Engineer: The target is a glycoside hydrolase family 19 protein from Staphylococcus.

Target sequence: MNHINSVLNQYHINTPNKIAHFFSQIMVESGNGVYTDELGDAAYLSYLDYMLGNNGPGQGACYRGASYLQLTGKNNYRSFGTYINDSHVLTNGYSYVSKNYAWESAAWFYSIHSNANNLAANGASVEEITRSINGGYNALEKRKASYQKAKSFLIVIISIHHYTIRNIIH

Starting minibinder sequence: DMSEESVRDTMSRSLEDPPYLSGFLDVMAPFVSALEAGSRSGSARARREAAEGKEHVRNFNEFLLEVTSDPRLRRRMEELKRRASR

Predicted starting complex, target first:
């Protein structure tokens, strides 16, 4: 079982629909699934120094948006670190998260912090999933398109599997 | 049927493992050939299924092209997308 698959299983992102919603949100939040930690030096990132539980100079840079769902702010870093029982998340900041927990932080936010995974399990719309992750409907049409592409990805995997079995057995 | 674990594994490896994706694209090529043949079927149902399959192949390659940097893999995905557009 590869690392991404292990993380998805650990956080119960384990049905085609849950997975499709997960990846569709990542594509929009991380700029089409290629994550980049929030860029900038401490001066540029100082706009965050007193937001999201940050409370001092340099903390915006330390707790910048990290990884696939942009884990941001000291409160979220603390909550994630507490959940996975790793205090280095809080003491070492964004580079530690990106190096060690790129997928885990995204899975945690999707399934534990935001409740989106349970909404997906219950057949919720892209609108409801988006609201759960962002508190609103930012970029909703892009998220809907991304969800259809993620569904097609899973459909092709299943279709090729059936094609392969049919051609082996017949 | 393919297990949920197997679908999850295939998707996740396609995203993080270029040699794995290369092998999956190798299997996709004859699958697209089968869709092309289905488009020529006398059966309306088979033609509809081929058209739906082609749409999904196009979307699959568009999805991965957004996250795949290897230029050789990108050229193969663009080719498969073009074939599925015919």
């Amino acid at each position: 079982m590869n690392h991404i698959n292990s993380v998805l299983n650990q956080y119960h992102i384990n049905t085609p629909n849950k997975i499709a919603h997960f990846f569709s949100q990542i594509m929009v939040e991380s700029g089409n699934g290629v994550y980049t930690d929030e860029l900038g030096d401490a001066a540029y990132l100082s706009y965050l120094d007193y937001m999201l539980g940050n409370n001092g100079p340099g903390q915006g840079a330390c707790y910048r948006g990290a990884s696939y769902l942009q884990l941001t702010g000291k409160n979220n870093y603390r909550s994630f670190g507490t959940y996975i029982n790793d205090s280095h998340v809080l003491t070492n900041g964004y580079s530690y998260v990106s190096k060690n927990y790129a997928w885990e932080s995204a899975a945690w936010f999707y399934s534990i912090h935001s409740n989106a995974n349970n909404l997906a399990a219950n057949g919720a719309s892209v609108e409801e999933i988006t609201r759960s992750i962002n508190g609103g409907y930012n970029a909703l049409e892009k998220r809907k398109a991304s969800y259809q592409k993620a569904k097609s990805f899973l459909i092709v995997i299943i279709s090729i599997h059936h094609y392969t079995i049919r051609n082996i057995i017949h | 049927d393919m297990s949920e674990e197997s679908v999850r594994d295939t998707m996740s490896r396609s995203l993080e493992d270029p040699p794995y994706l290369s092998g999956f694209l190798d299997v996709m090529a004859p699958f697209v050939s089968a869709l092309e043949a289905g488009s020529r079927s006398g059966s309306a149902r088979a033609r509809r299924e081929a058209a739906e399959g082609k749409e999904h192949v196009r979307n699959f390659n568009e999805f991965l092209l957004e996250v795949t940097s290897d230029p050789r893999l990108r050229r193969r995905m663009e080719e498969l997308k073009r074939r599925a557009s015919r």

Analyst: Every structure and outcome here is a computed prediction, with no laboratory measurement behind it.

Engineer: What affinity change is expected from the first step, E62V in the binder?

Analyst: A decrease. In the starting design, E62 on helix 3 only grazes the target's K149. Valine removes a negative charge near that lysine, which may matter, but the variant cannot be placed reliably on the target. The starting design remains the parent, the best design so far.

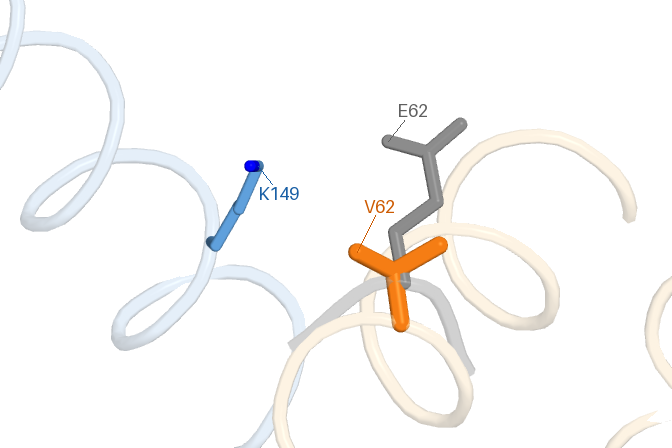
E62V beside target K149, with the old side chain in gray, the new one in orange and target residues in blue. The close-ups each come from a single predicted structure, whose polar contacts are dashed; a bond that most other predictions lack is treated as absent in the text.

Engineer: Does F63M make the binder less effective?

Analyst: Yes, less effective, by prediction. F63 on helix 3 lies against target M27, K149, A150 and F153. Methionine is also hydrophobic, but a flexible chain probably covers that patch less well than a broad, rigid ring. Its own contacts are uncertain, and F63 stays.

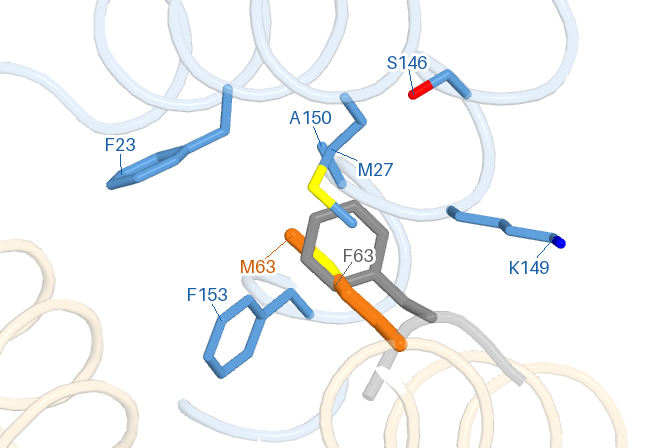
F63M among target F23, M27, K149, A150 and F153.

Engineer: Is M11K enhancing, neutral or detrimental?

Analyst: Strongly detrimental to predicted affinity. M11 on helix 1 sits among the target's I19, F23, F153 and L154, all hydrophobic. The variant has no dependable binding pose, plausibly because lysine would bury a charge with nothing to balance it. The parent is unchanged.

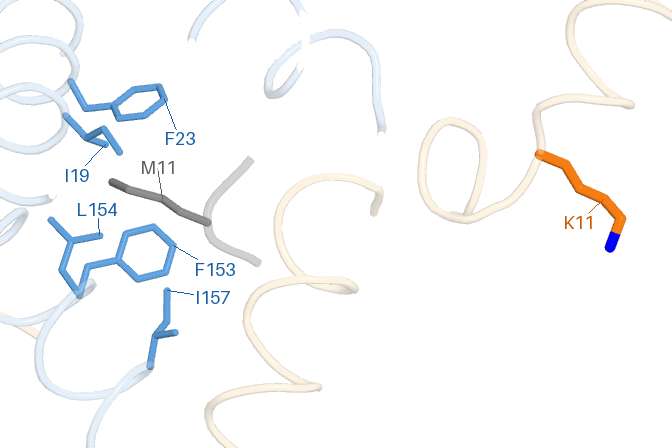
M11K laid onto the parent's pose, with target I19, F23, F153, L154 and I157.

Engineer: Does binding get worse or better with R8F and H56M together?

Analyst: Much worse, the prediction says. R8 on helix 1 hydrogen-bonds to target N5 and N9 and rests against L8 and I19. H56 on helix 3 hydrogen-bonds to target S152 and touches I155. Neither replacement suits those polar roles, but the new arrangement is unclear and neither substitution can be blamed alone. Both are dropped.

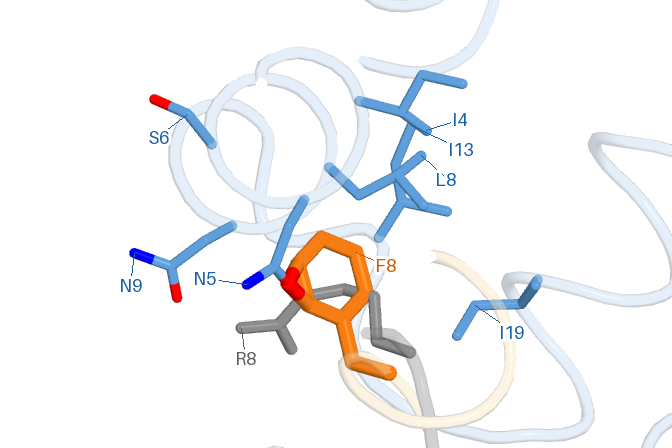
R8F near target N5, L8, N9 and I19.

Engineer: What is the expected affinity change for E4K?

Analyst: A decrease, so E4 stays. It sits early in helix 1, against target T15 and P16. Neither is charged, and the lysine variant's position is uncertain, so the contacts do not explain why reversing the charge hurts.

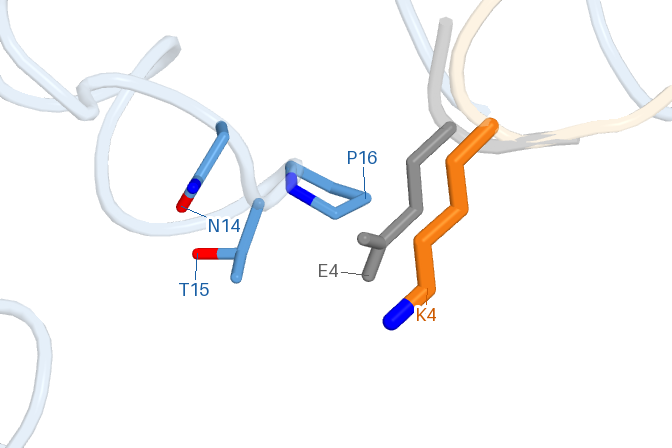
E4K beside target N14, T15 and P16.

Engineer: Does R13L render the binder less effective?

Analyst: Yes, modelled binding is weaker. R13 on helix 1 leans on N2, a polar residue in a target loop. Leucine may be a poor neighbour for it, though there is no trustworthy pose to check that against. The substitution is not kept.

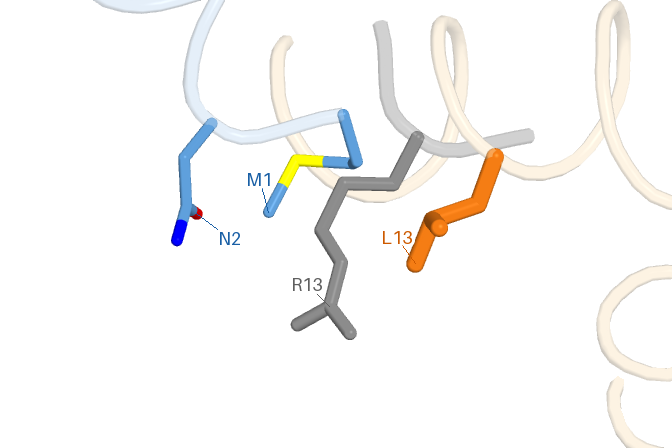
R13L beside target M1 and N2.

Engineer: How would you classify M11F: enhancing, neutral or detrimental?

Analyst: Strongly enhancing, as computed. F11 keeps methionine's contacts with target I19, F23, F153 and L154 and also reaches I157. The larger ring probably fills this hydrophobic pocket more fully, beside aromatic partners. Elsewhere, binder E66 gains contact with target M27, while binder D9 and E16 let go of target N2, and binder L15 leaves target F153. This variant becomes the parent.

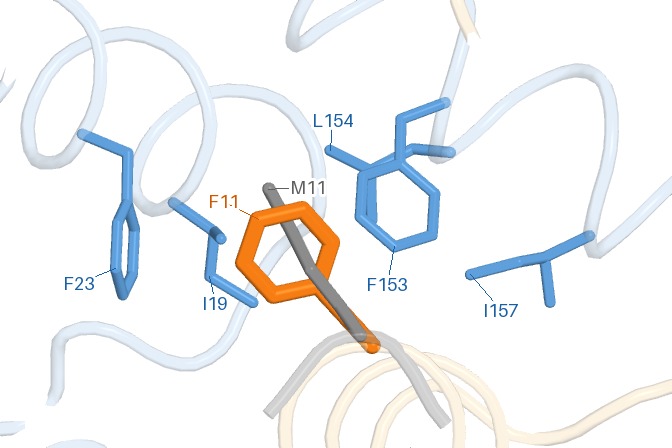
M11F among target I19, F23, F153, L154 and I157.

Engineer: Is binding worse or better with P30M?

Analyst: Worse, going by the prediction. P30 on helix 2 just brushes target Y163, whereas methionine settles against both Y163 and I168. The added contact does not account for a loss. Proline may help shape the backbone here, and it stays.

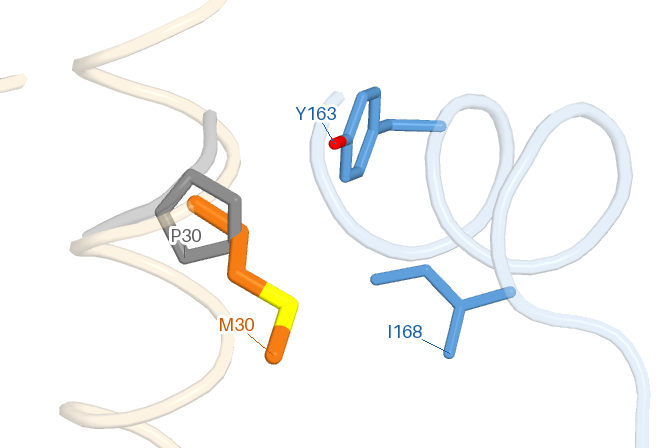
P30M beside target Y163 and I168.

Engineer: What should F11N do to affinity?

Analyst: A large decrease is predicted. Asparagine puts a small polar amide where the ring met target I19, F23, F153, L154 and I157, and no convincing pose results. Together with lysine, methionine and phenylalanine, this suggests that the pocket rewards hydrophobic bulk and penalizes polarity. F11 is retained.

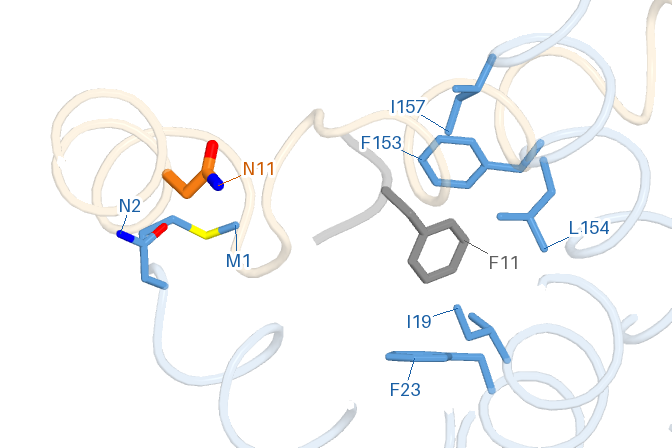
F11N laid onto the parent's pose, with target I19, F23, F153, L154 and I157.

Engineer: Does F31Y make the binder less effective?

Analyst: No, it is predicted to be more effective. On helix 2, tyrosine meets the same target residues as phenylalanine: S159, I160 and Y163. Its hydroxyl might suit a partly exposed site, though no hydrogen bond to the target appears. Farther away, binder E16 regains target N2 and binder E62 forms a salt bridge with target K149, so the benefit need not be local. This is the new parent.

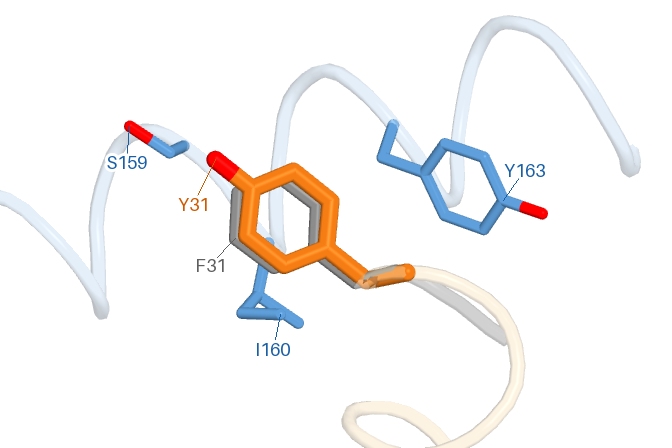
F31Y against target S159, I160 and Y163.

Engineer: Is the P30Q step enhancing, neutral or detrimental?

Analyst: Detrimental to modelled affinity. In this parent, P30 rests against target Y163, which glutamine hardly reaches. Binder F24 also loses target V156. Since methionine added contact and glutamine reduces it, yet both fare worse, proline's effect on the backbone is a plausible common explanation. P30 stays.

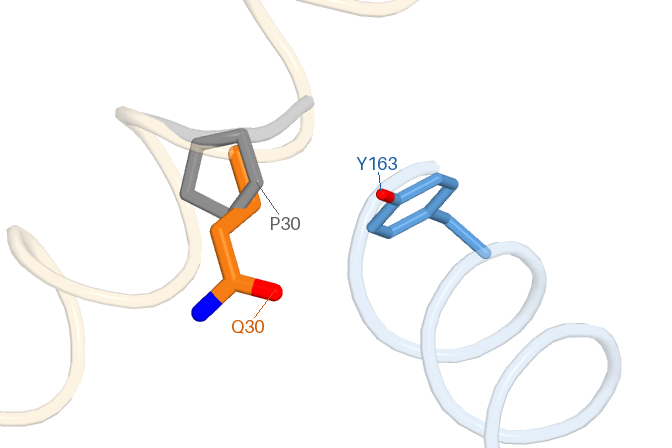
P30Q beside target Y163.

Engineer: Do E4N and E5Y together make binding worse or better?

Analyst: Far worse, as predicted here. On helix 1, E4's packing against target T15 and P16 gives way to glancing contact with N14, T15 and P16. Binder E5 had no steady partner, and tyrosine only skims target M1 and N5. Binder M2 loses target I157 and H161, and binder F24 loses target V156, although binder V7 gains target I157. The two substitutions' effects cannot be separated, and neither is kept.

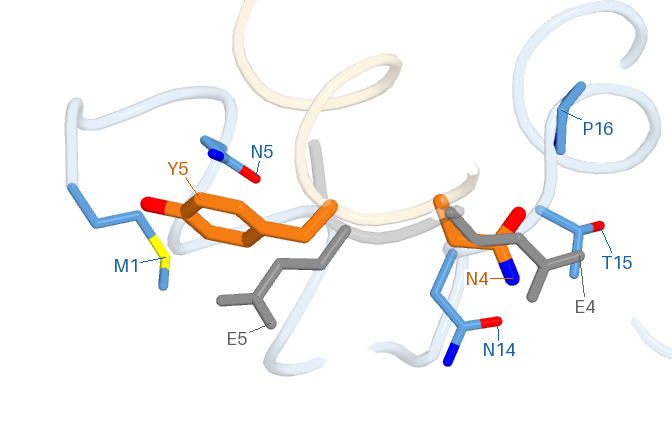
E4N and E5Y near target M1, N5, N14, T15 and P16.

Engineer: What affinity change is expected for V27K with F60A?

Analyst: An increase. V27 on helix 2 sat against target I160, which lysine only brushes. On helix 3, alanine still touches target F153 and V156 despite losing the ring. Binder F24 trades target V156 for F153, while binder N59 loses its contact with target K149 and binder E62 loses its salt bridge. Less bulk at position 60 might let the helices settle differently, or lysine might suit an exposed position 27, but neither is tested alone. The new parent carries both.

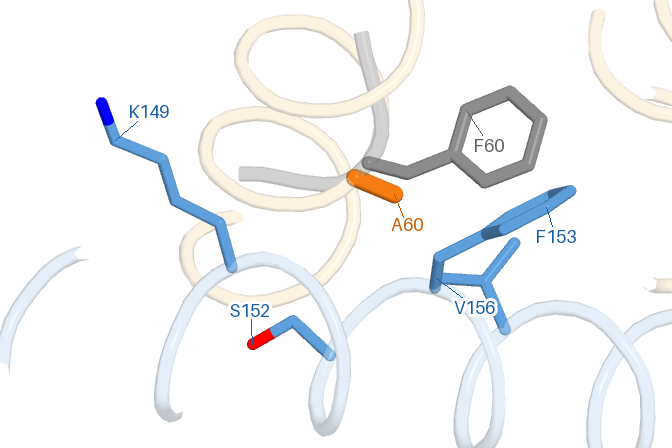
F60A near target K149, S152, F153 and V156.

Engineer: Do F24Y and F63R leave the binder less effective?

Analyst: Yes, far less effective in the prediction. F24 on helix 2 contacts target F153, I157 and I160, and F63 now contacts target F23, M27, K149, A150 and F153. The pair adds a hydroxyl and a positive charge to largely hydrophobic surroundings, with the charge close to target K149. Either could contribute, and the variant's placement is unresolved. The parent stands.

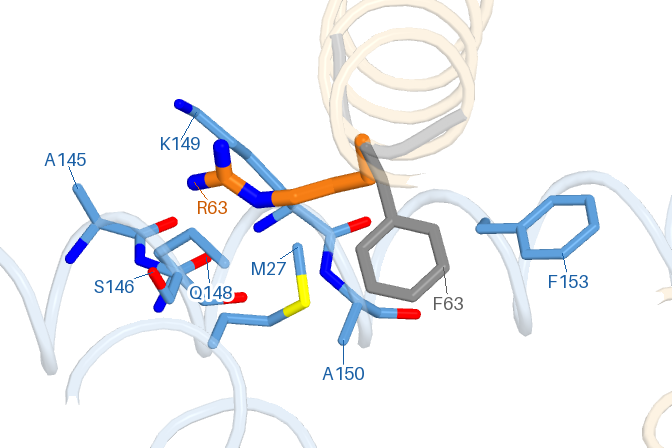
F63R laid onto the parent's pose, with target M27, K149, A150 and F153.

Engineer: Would you call E66D enhancing, neutral or detrimental?

Analyst: Neutral for computed affinity. On helix 3, aspartate preserves the salt bridge with target K149 and the contact with N32, but no longer reaches M27. The charge may matter more than the length. With no clear gain, the parent keeps E66.

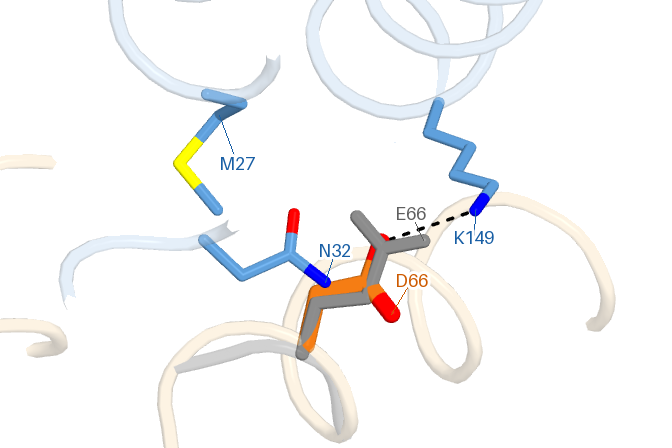
E66D beside target M27, N32 and K149.

Engineer: Does binding get worse or better with M28F?

Analyst: Most likely neither, as predicted binding is about the same. On helix 2, phenylalanine keeps methionine's contact with target I160 and adds V156. Binder K27 also settles onto target I160, while binder E66 loses target N32. Either hydrophobic side chain seems acceptable, and M28 stays.

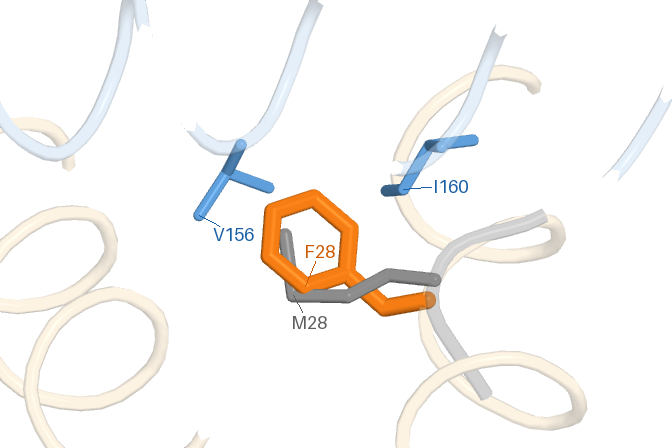
M28F beside target V156 and I160.

Engineer: Which design is best overall?

Analyst: The one carrying M11F, V27K, F31Y and F60A. Its predicted binding is far better than the starting design's, and its interface is modelled with confidence.

Final sequence: DMSEESVRDTFSRSLEDPPYLSGFLDKMAPYVSALEAGSRSGSARARREAAEGKEHVRNANEFLLEVTSDPRLRRRMEELKRRASR

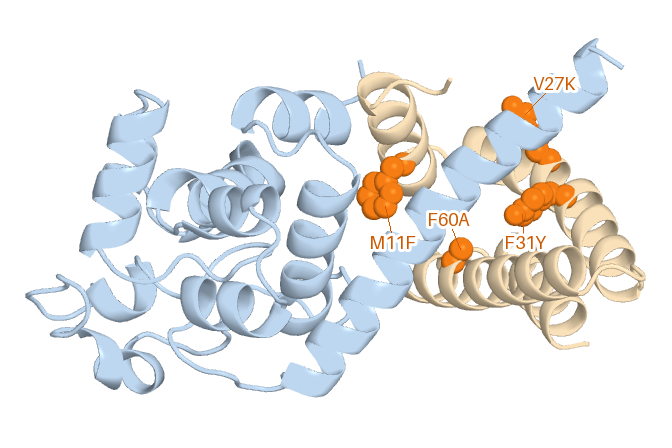
The whole final complex, with the target in pale blue, the binder in pale orange and side chains that differ from the start as orange spheres.

Engineer: What does this target want from a binder?

Analyst: The predictions favor phenylalanine at binder positions 11 and 63, covering the hydrophobic surface around target F23 and F153. Methionine does less well at both. Along the target helix bearing I160 and Y163, they favor tyrosine at binder position 31 and accept methionine or phenylalanine at 28. Larger is not always better, since alanine at 60 is favored when paired with lysine at 27.

Around that core, the best design keeps polar links: binder R8 to target N5 and N9, binder H56 and N59 to target S152, and binder E66 to target K149, where aspartate also serves. The predictions also prefer the binder's E4, R13, P30 and E62 to the replacements tried.

Above all, they argue against a charged or polar side chain at position 11. They also strongly disfavor the pairs F24Y with F63R, R8F with H56M, and E4N with E5Y. Extra contact alone, as at positions 28 and 30, is no assurance of stronger predicted binding.